Q: The target is an AlpA family transcriptional regulator from Microvirga.

Target sequence: MSRREAHPTPVTYARFEIRPRRFLRREDAAFYIDVSPTKFDQMVADGRMPKPCRIDGCVRWDIRKLDMAADLISDPEEATNGREIEI

Starting minibinder sequence: SAAAQAARELRLAAHIVNLSGKMHAFAAGSDDPEMTVRMIRMLLDKAQAIKGEVKNPGLRRTIQGEMDSLRPLLREWERKLAAQERREALNQ

A: All structures and binding outcomes discussed here are computed rather than measured.

Q: Would the mutation L43M likely compromise the binder's hold on the target?

A: Yes, it would likely weaken it. Leu43, in the binder's second helix, rests against the target's Leu72, and methionine keeps that contact. The binder's Arg38 also comes near the target's Lys51, bringing two positive charges together. That repulsion, or a poorer fit from the more flexible methionine, may explain the decline. The starting design remains the running best.

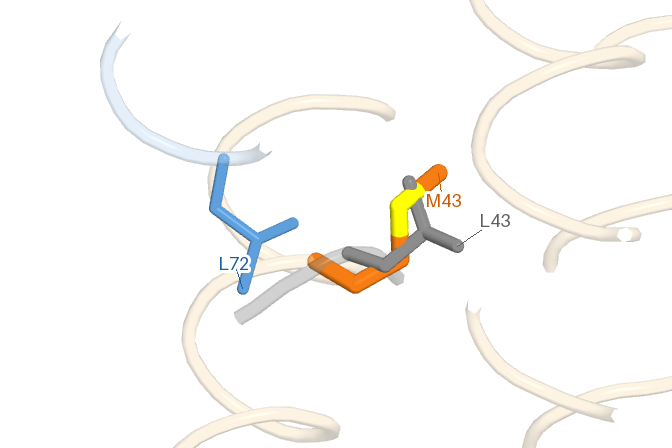
L43M beside the target's Leu72, with the old side chain in gray, the new one in orange and the target in blue. Only one of the repeated predictions is pictured each time, with dashes for its possible hydrogen bonds; only those that persist from model to model count as bonds in the text.

Q: How would you tag the A4S candidate: better, worse or a tie?

A: A predicted tie. Ala4, near the start of the binder's first helix, has no lasting contact with the target, and serine only grazes the target's Glu84. A hydroxyl so far out on the edge seems to matter little, and Ala4 stays.

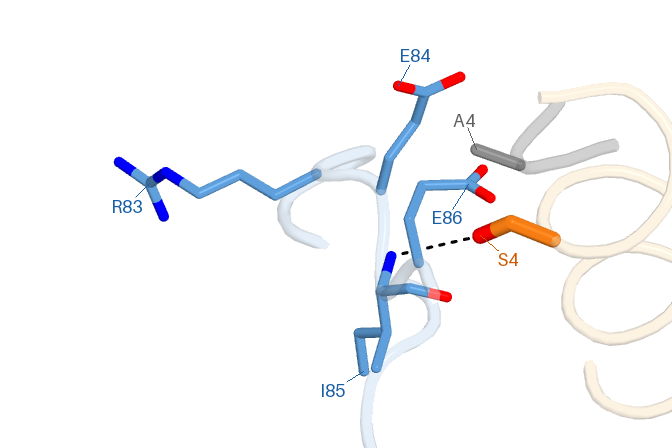
A4S with the target's Arg83, Glu84, Ile85 and Glu86.

Q: Should I expect L19N to boost binding?

A: No, expect a decline. Leu19, in the binder's first helix, lies against the target's Asp71, whereas asparagine only brushes Met68, Asp71 and Leu72. The binder's His15 picks up a contact with the target's Ser74, but that apparently does not compensate. A polar amide is probably a poor substitute for leucine so close to nonpolar target residues.

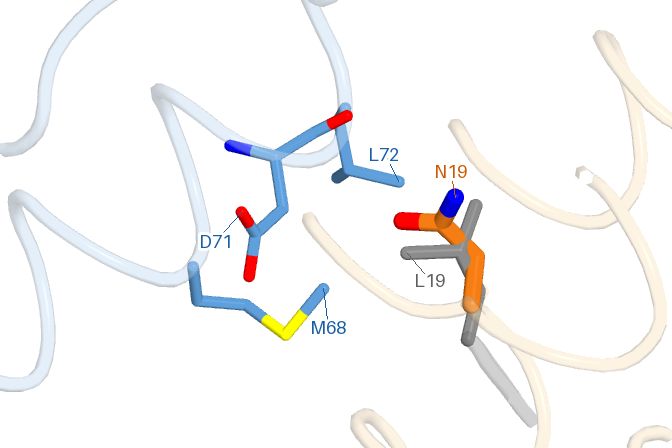
L19N with the target's Met68, Asp71 and Leu72.

Q: Is the K22N candidate predicted to bind worse than the running best?

A: Yes, far worse. Lys22, in the binder's first helix, lies along the target's Asp71 and forms a salt bridge with it. Asparagine is shorter and uncharged, so it cannot make that pairing. The candidate has no reliable modelled placement on the target, which leaves its contacts unknown.

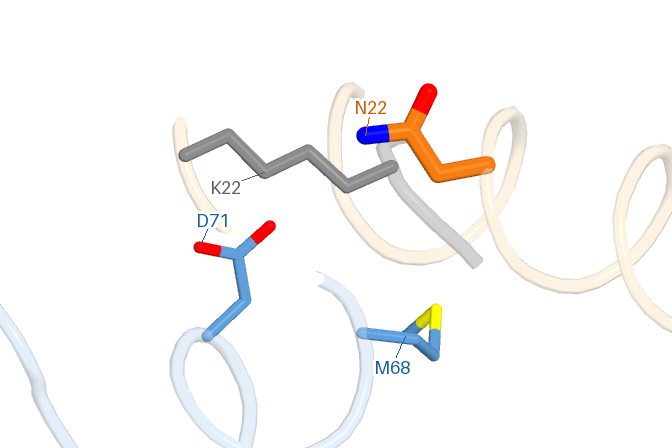
K22N with the target's Met68 and Asp71.

Q: Would K22S, at the same position, be likely to loosen the binder's grip?

A: Yes, severely, according to the prediction. Again the binder cannot be placed with confidence. Serine can form hydrogen bonds, but it has neither lysine's reach toward the target's Asp71 nor its charge, suggesting that polarity alone is insufficient here. Lys22 stays.

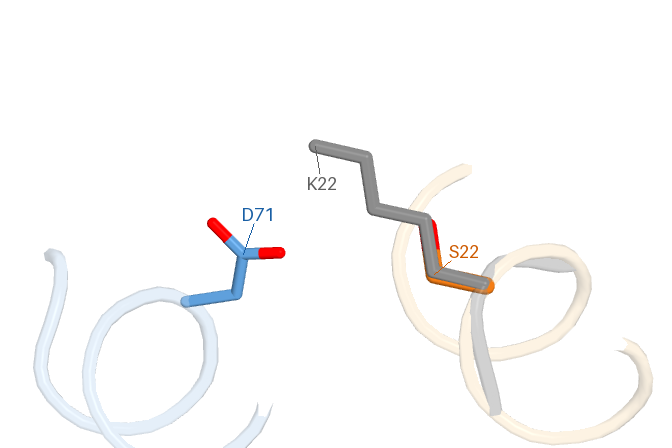
K22S near the target's Asp71, with the variant laid onto the earlier design's pose.

Q: Better, worse or tie: which label fits H15V?

A: Worse, as modelled. His15, in the binder's first helix, sits against Pro76 in a target loop, and the smaller valine makes no consistent contact. The binder shifts, and its Arg38 now meets the target's Gly47 while approaching the like-charged Lys51. The histidine ring may help hold the binder in position against that loop.

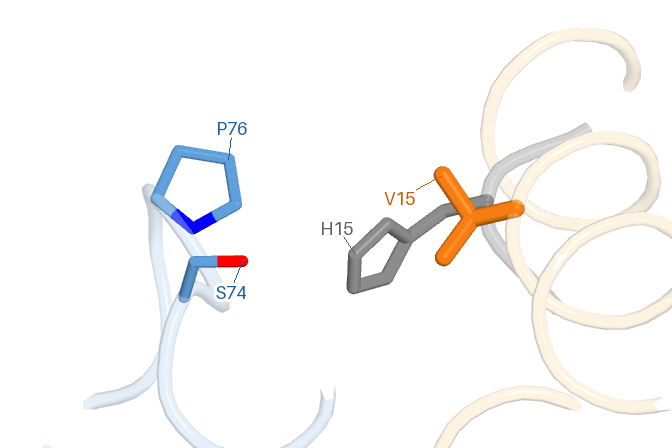
H15V with the target's Ser74 and Pro76.

Q: Can I expect stronger binding from L19F?

A: No, expect a steep drop. The binder's Leu19 fits against the target's Asp71, but with phenylalanine no dependable bound arrangement emerges, so there are no new contacts to compare. The rigid ring may be too bulky. Together with the asparagine result, this suggests that the position needs both nonpolar character and a modest size.

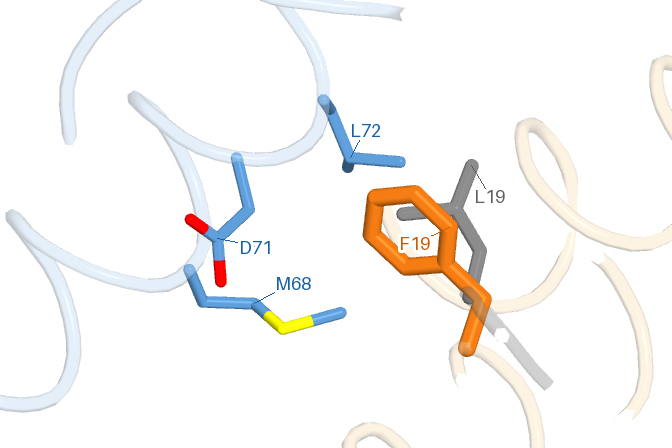
L19F with the target's Met68, Asp71 and Leu72.

Q: Does L43Y fall below the running best in predicted binding?

A: Yes, it is worse. Tyrosine at binder position 43 touches the target's Leu72 just as leucine does, so the contacts do not explain the loss. Since methionine also does worse, leucine's compact, branched shape may be what suits this spot. The starting design is still the running best.

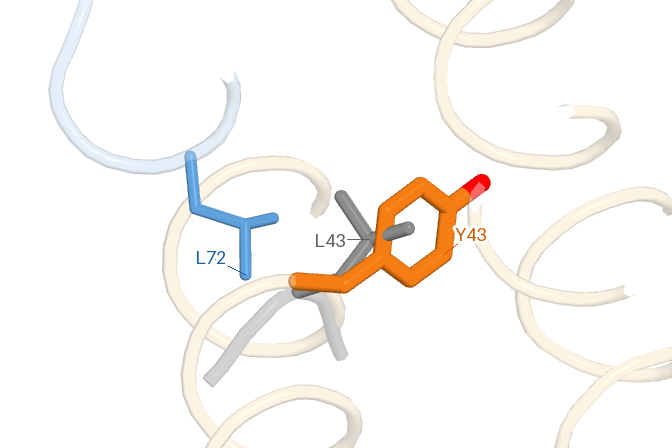
L43Y beside the target's Leu72.

Q: Is I50Y likely to compromise the hold on the target?

A: Unlikely; the hold would probably tighten. Ile50, in the binder's second helix, has no persistent contact with the target. Tyrosine reaches the target's loop, hydrogen bonding to Asp75 and resting against Pro76. The binder's Arg38 also settles against the target's Gly47, and its Lys46 against Leu72. Tyrosine plausibly suits this loop because it offers a hydroxyl to the aspartate and a flat ring to the proline. I50Y is carried forward in the new running best.

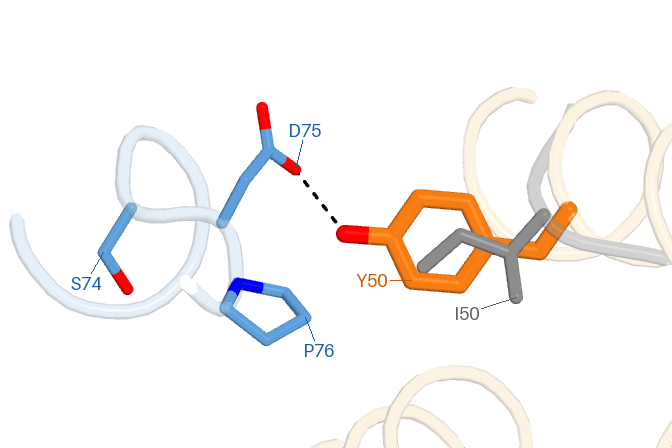
I50Y with the target's Ser74, Asp75 and Pro76.

Q: Would you call L43W better, worse or a tie?

A: Worse, by the prediction. Tryptophan retains leucine's contact with the target's Leu72, but the binder's Met23 loses touch with Leu72 and its Tyr50 with Pro76. The large ring may push neighboring side chains out of place. As with methionine and tyrosine, simply reaching Leu72 does not seem to be enough, and Leu43 stays.

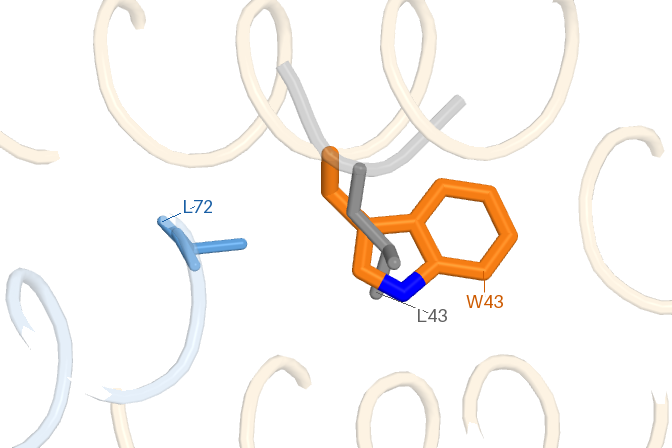
L43W beside the target's Leu72.

Q: Should I look for a gain in binding from M23L?

A: No, expect about the same. Met23, in the binder's first helix, touches both Met68 and Leu72 of the target. Leucine keeps only Met68, while the binder's His15 gains a contact with the target's Asp75. Either nonpolar side chain appears to serve, and the running best keeps Met23.

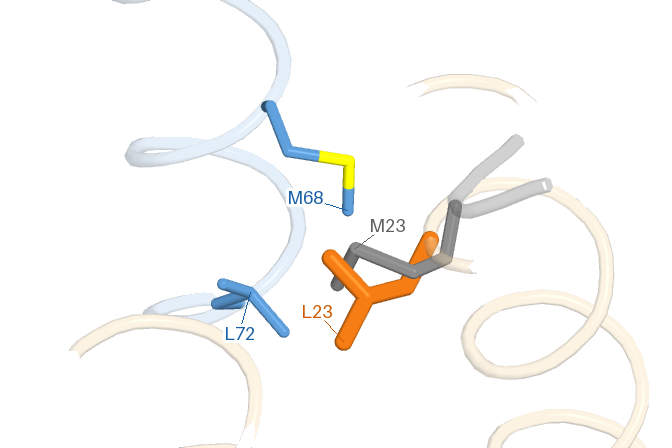
M23L with the target's Met68 and Leu72.

Q: Is K22Y expected to be a worse binder than the running best?

A: Yes, much worse. In the running best, the binder's Lys22 leans on the target's Met68 and forms its salt bridge with Asp71. With tyrosine, the modelled complex is too uncertain to interpret. Tyrosine has length and a hydroxyl, but like asparagine and serine it lacks the positive charge, which is a likely common cause.

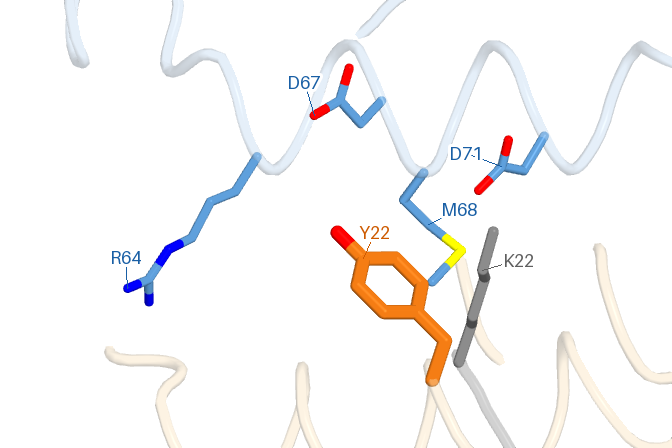
K22Y with the target's Arg64, Asp67, Met68 and Asp71.

Q: Would F26E likely undermine the binder's hold?

A: Yes, a large loss is predicted. Phe26, in the binder's first helix, covers the target's Lys65 and Met68, and glutamate keeps only Lys65. The binder also loses the salt bridge from its Asp32 to Lys65, the hydrogen bond from its Arg38 to the backbone of Gly47, and the contact of its Met39 with Ala69. Although an acid might seem a natural partner for lysine, the ring's broad nonpolar face probably matters more.

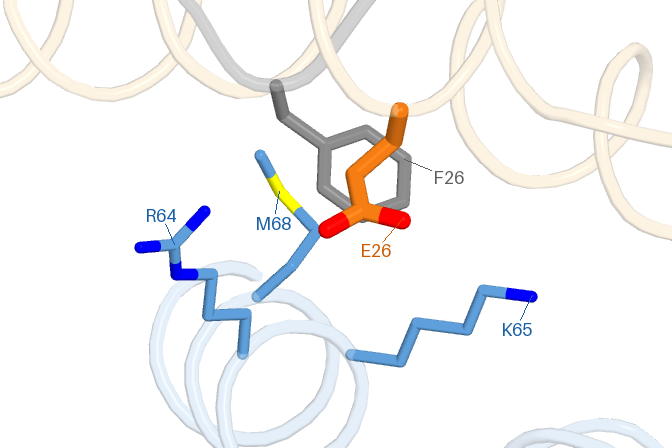
F26E with the target's Arg64, Lys65 and Met68.

Q: Which tag goes on K22F: better, worse or tie?

A: Worse, and by a wide predicted margin. Phenylalanine might imitate lysine's contact with the target's Met68, but it cannot form the salt bridge to Asp71, and no trustworthy pose results. Small polar and large aromatic replacements fare alike, pointing to the charge on a long, flexible side chain as the important feature.

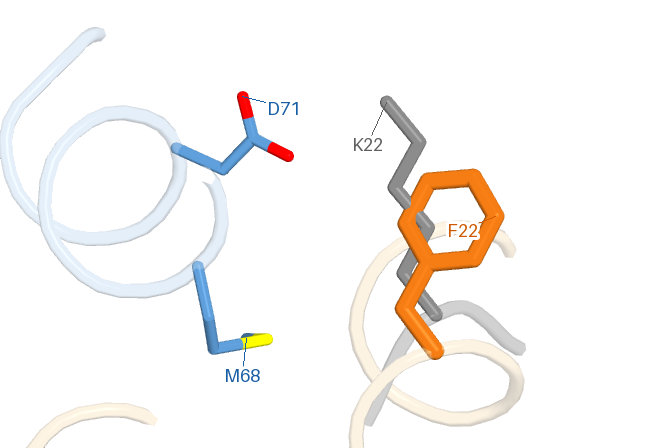
K22F with the target's Met68 and Asp71.

Q: Should I expect F26L to improve binding?

A: No, expect a sharp decline. Leucine keeps the contact with the target's Met68 but gives up Lys65, the reverse of glutamate. The binder's Leu19 gains a contact with Met68 and its Tyr50 with Asp75, yet the Asp32 salt bridge to Lys65 and the Arg38 hydrogen bond to Gly47 disappear again. Phenylalanine may be needed to span both target residues and steady the polar links nearby, so it stays.

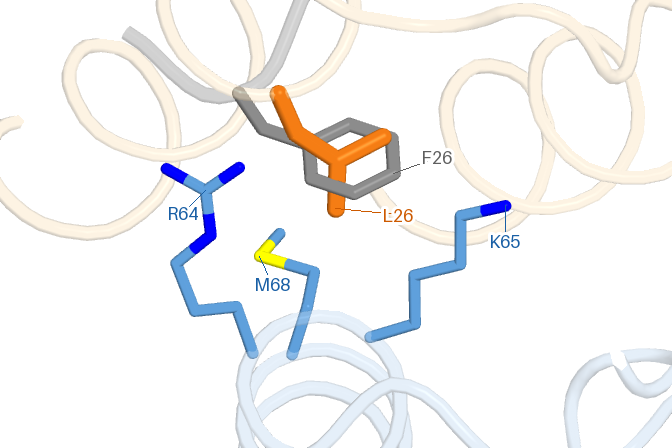
F26L with the target's Arg64, Lys65 and Met68.

Q: Compared with the running best, is L12I modelled as a weaker binder?

A: No, it is roughly equivalent. Leu12, in the binder's first helix, touches the target's Pro76, and isoleucine does not hold that contact. It seems dispensable, perhaps because the binder's His15 and Tyr50 also meet the proline. The mutation is not carried forward.

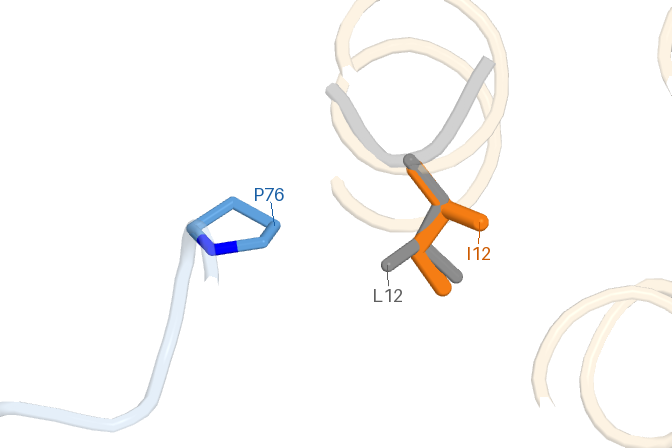
L12I near the target's Pro76.

Q: Would Y50P be likely to weaken the binder's grip?

A: Yes, the grip would probably weaken greatly. Proline at binder position 50 loses both the hydrogen bond to the target's Asp75 and the contact with Pro76. The binder's Leu12 also leaves Pro76, its Lys46 no longer rests against Leu72, and its Glu34 loses a salt bridge with Lys51. Proline lacks the backbone NH that a helix relies on, so distortion of the second helix may spread the damage. Tyr50 stays.

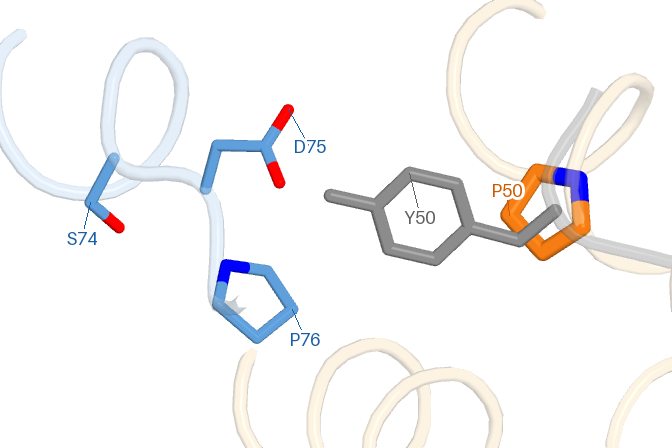
Y50P with the target's Ser74, Asp75 and Pro76.

Q: How does R11F rate: better, worse or tie?

A: Worse, as computed. Arg11, in the binder's first helix, touches the target's Pro76, and phenylalanine reaches both Pro76 and Glu78. The binder's Leu12 moves from Pro76 to Ala79, whose backbone gains a hydrogen bond from the binder's Arg8. However, the binder's Tyr50 loses Pro76, and its His15 loses a hydrogen bond to the backbone of Ser74. The ring appears to trade useful loop contacts for less valuable ones, and it also removes a positive charge beside an acidic stretch of the target.

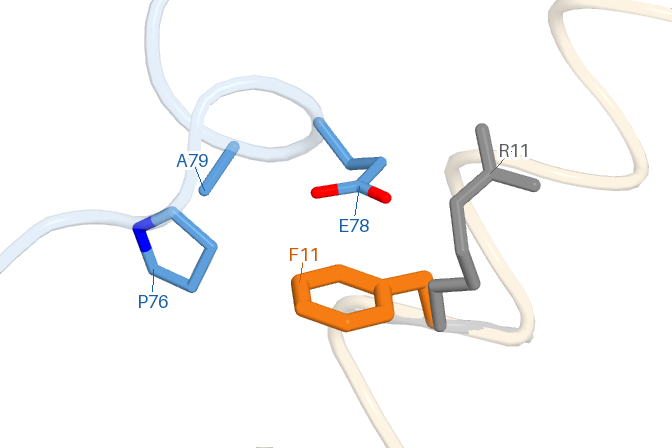
R11F with the target's Pro76, Glu78 and Ala79, with the old binder laid onto the new pose.

Q: Should I expect a boost in binding from M35F?

A: Yes, a boost is likely. Met35, in the binder's second helix, lies against the target's Pro50 and Lys65, and phenylalanine keeps both partners. The binder's Met39 gains a contact with the target's Met68, while its Glu34 loses the salt bridge to Lys51. A rigid ring may fit the proline and the lysine's carbon chain more snugly, though the contacts alone do not establish that. M35F joins I50Y in the running best.

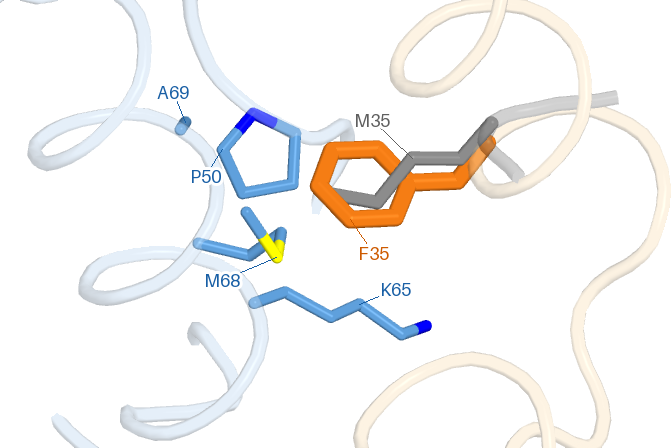
M35F with the target's Pro50, Lys65, Met68 and Ala69.

Q: Which design comes out best overall?

A: The one carrying I50Y and M35F. It is predicted to bind far better than the starting design, and its interface is modelled with confidence.

Final sequence: SAAAQAARELRLAAHIVNLSGKMHAFAAGSDDPEFTVRMIRMLLDKAQAYKGEVKNPGLRRTIQGEMDSLRPLLREWERKLAAQERREALNQ

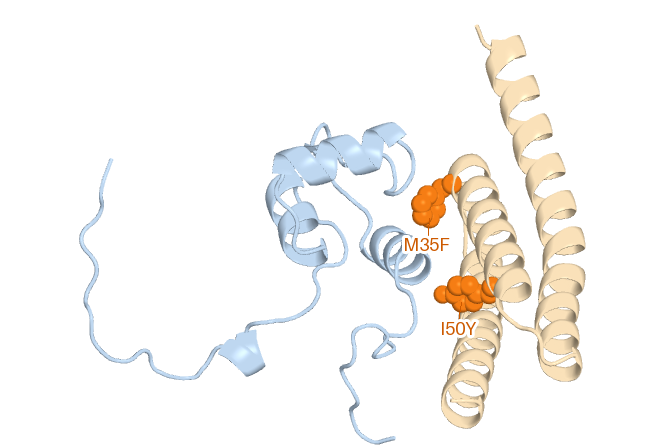
The whole final complex, with the target in pale blue, the binder in pale orange and the side chains that differ from the start as orange spheres.

Q: What does this target want from a binder?

A: The predictions favor nonpolar cover for the target helix bearing Met68, Ala69 and Leu72, supplied by the binder's Met23, Phe26, Met39 and Leu43, with Leu19 alongside at the target's Asp71. Positions 19 and 43 do best with leucine, while 23 accepts methionine or leucine. The binder's Lys22 appears essential as a positive partner for Asp71. Around the target's Lys65, the predictions favor aromatic rings at binder positions 26 and 35, accompanied by a salt bridge from Asp32.

The target's loop from Ser74 to Glu78 is best met by a mix of rings and polar groups. The binder's Tyr50 and His15 both rest against Pro76, hydrogen bonding to Asp75 and the Ser74 backbone respectively. In the final model, the binder's Lys46 pairs with Asp75 and its Arg11 with Glu78, while its Arg38 bonds to the backbone of Gly47 in another target loop.

The predictions argue against removing the charge at binder position 22, giving up the ring at 15 or 26, putting proline at 50 or asparagine at 19, and introducing aromatic bulk at 11, 19 or 43. Conservative changes at 4 and 12 make little predicted difference. Added rings are favored only in particular places: at 50, where tyrosine reaches the target and isoleucine does not, and at 35, where phenylalanine keeps methionine's partners.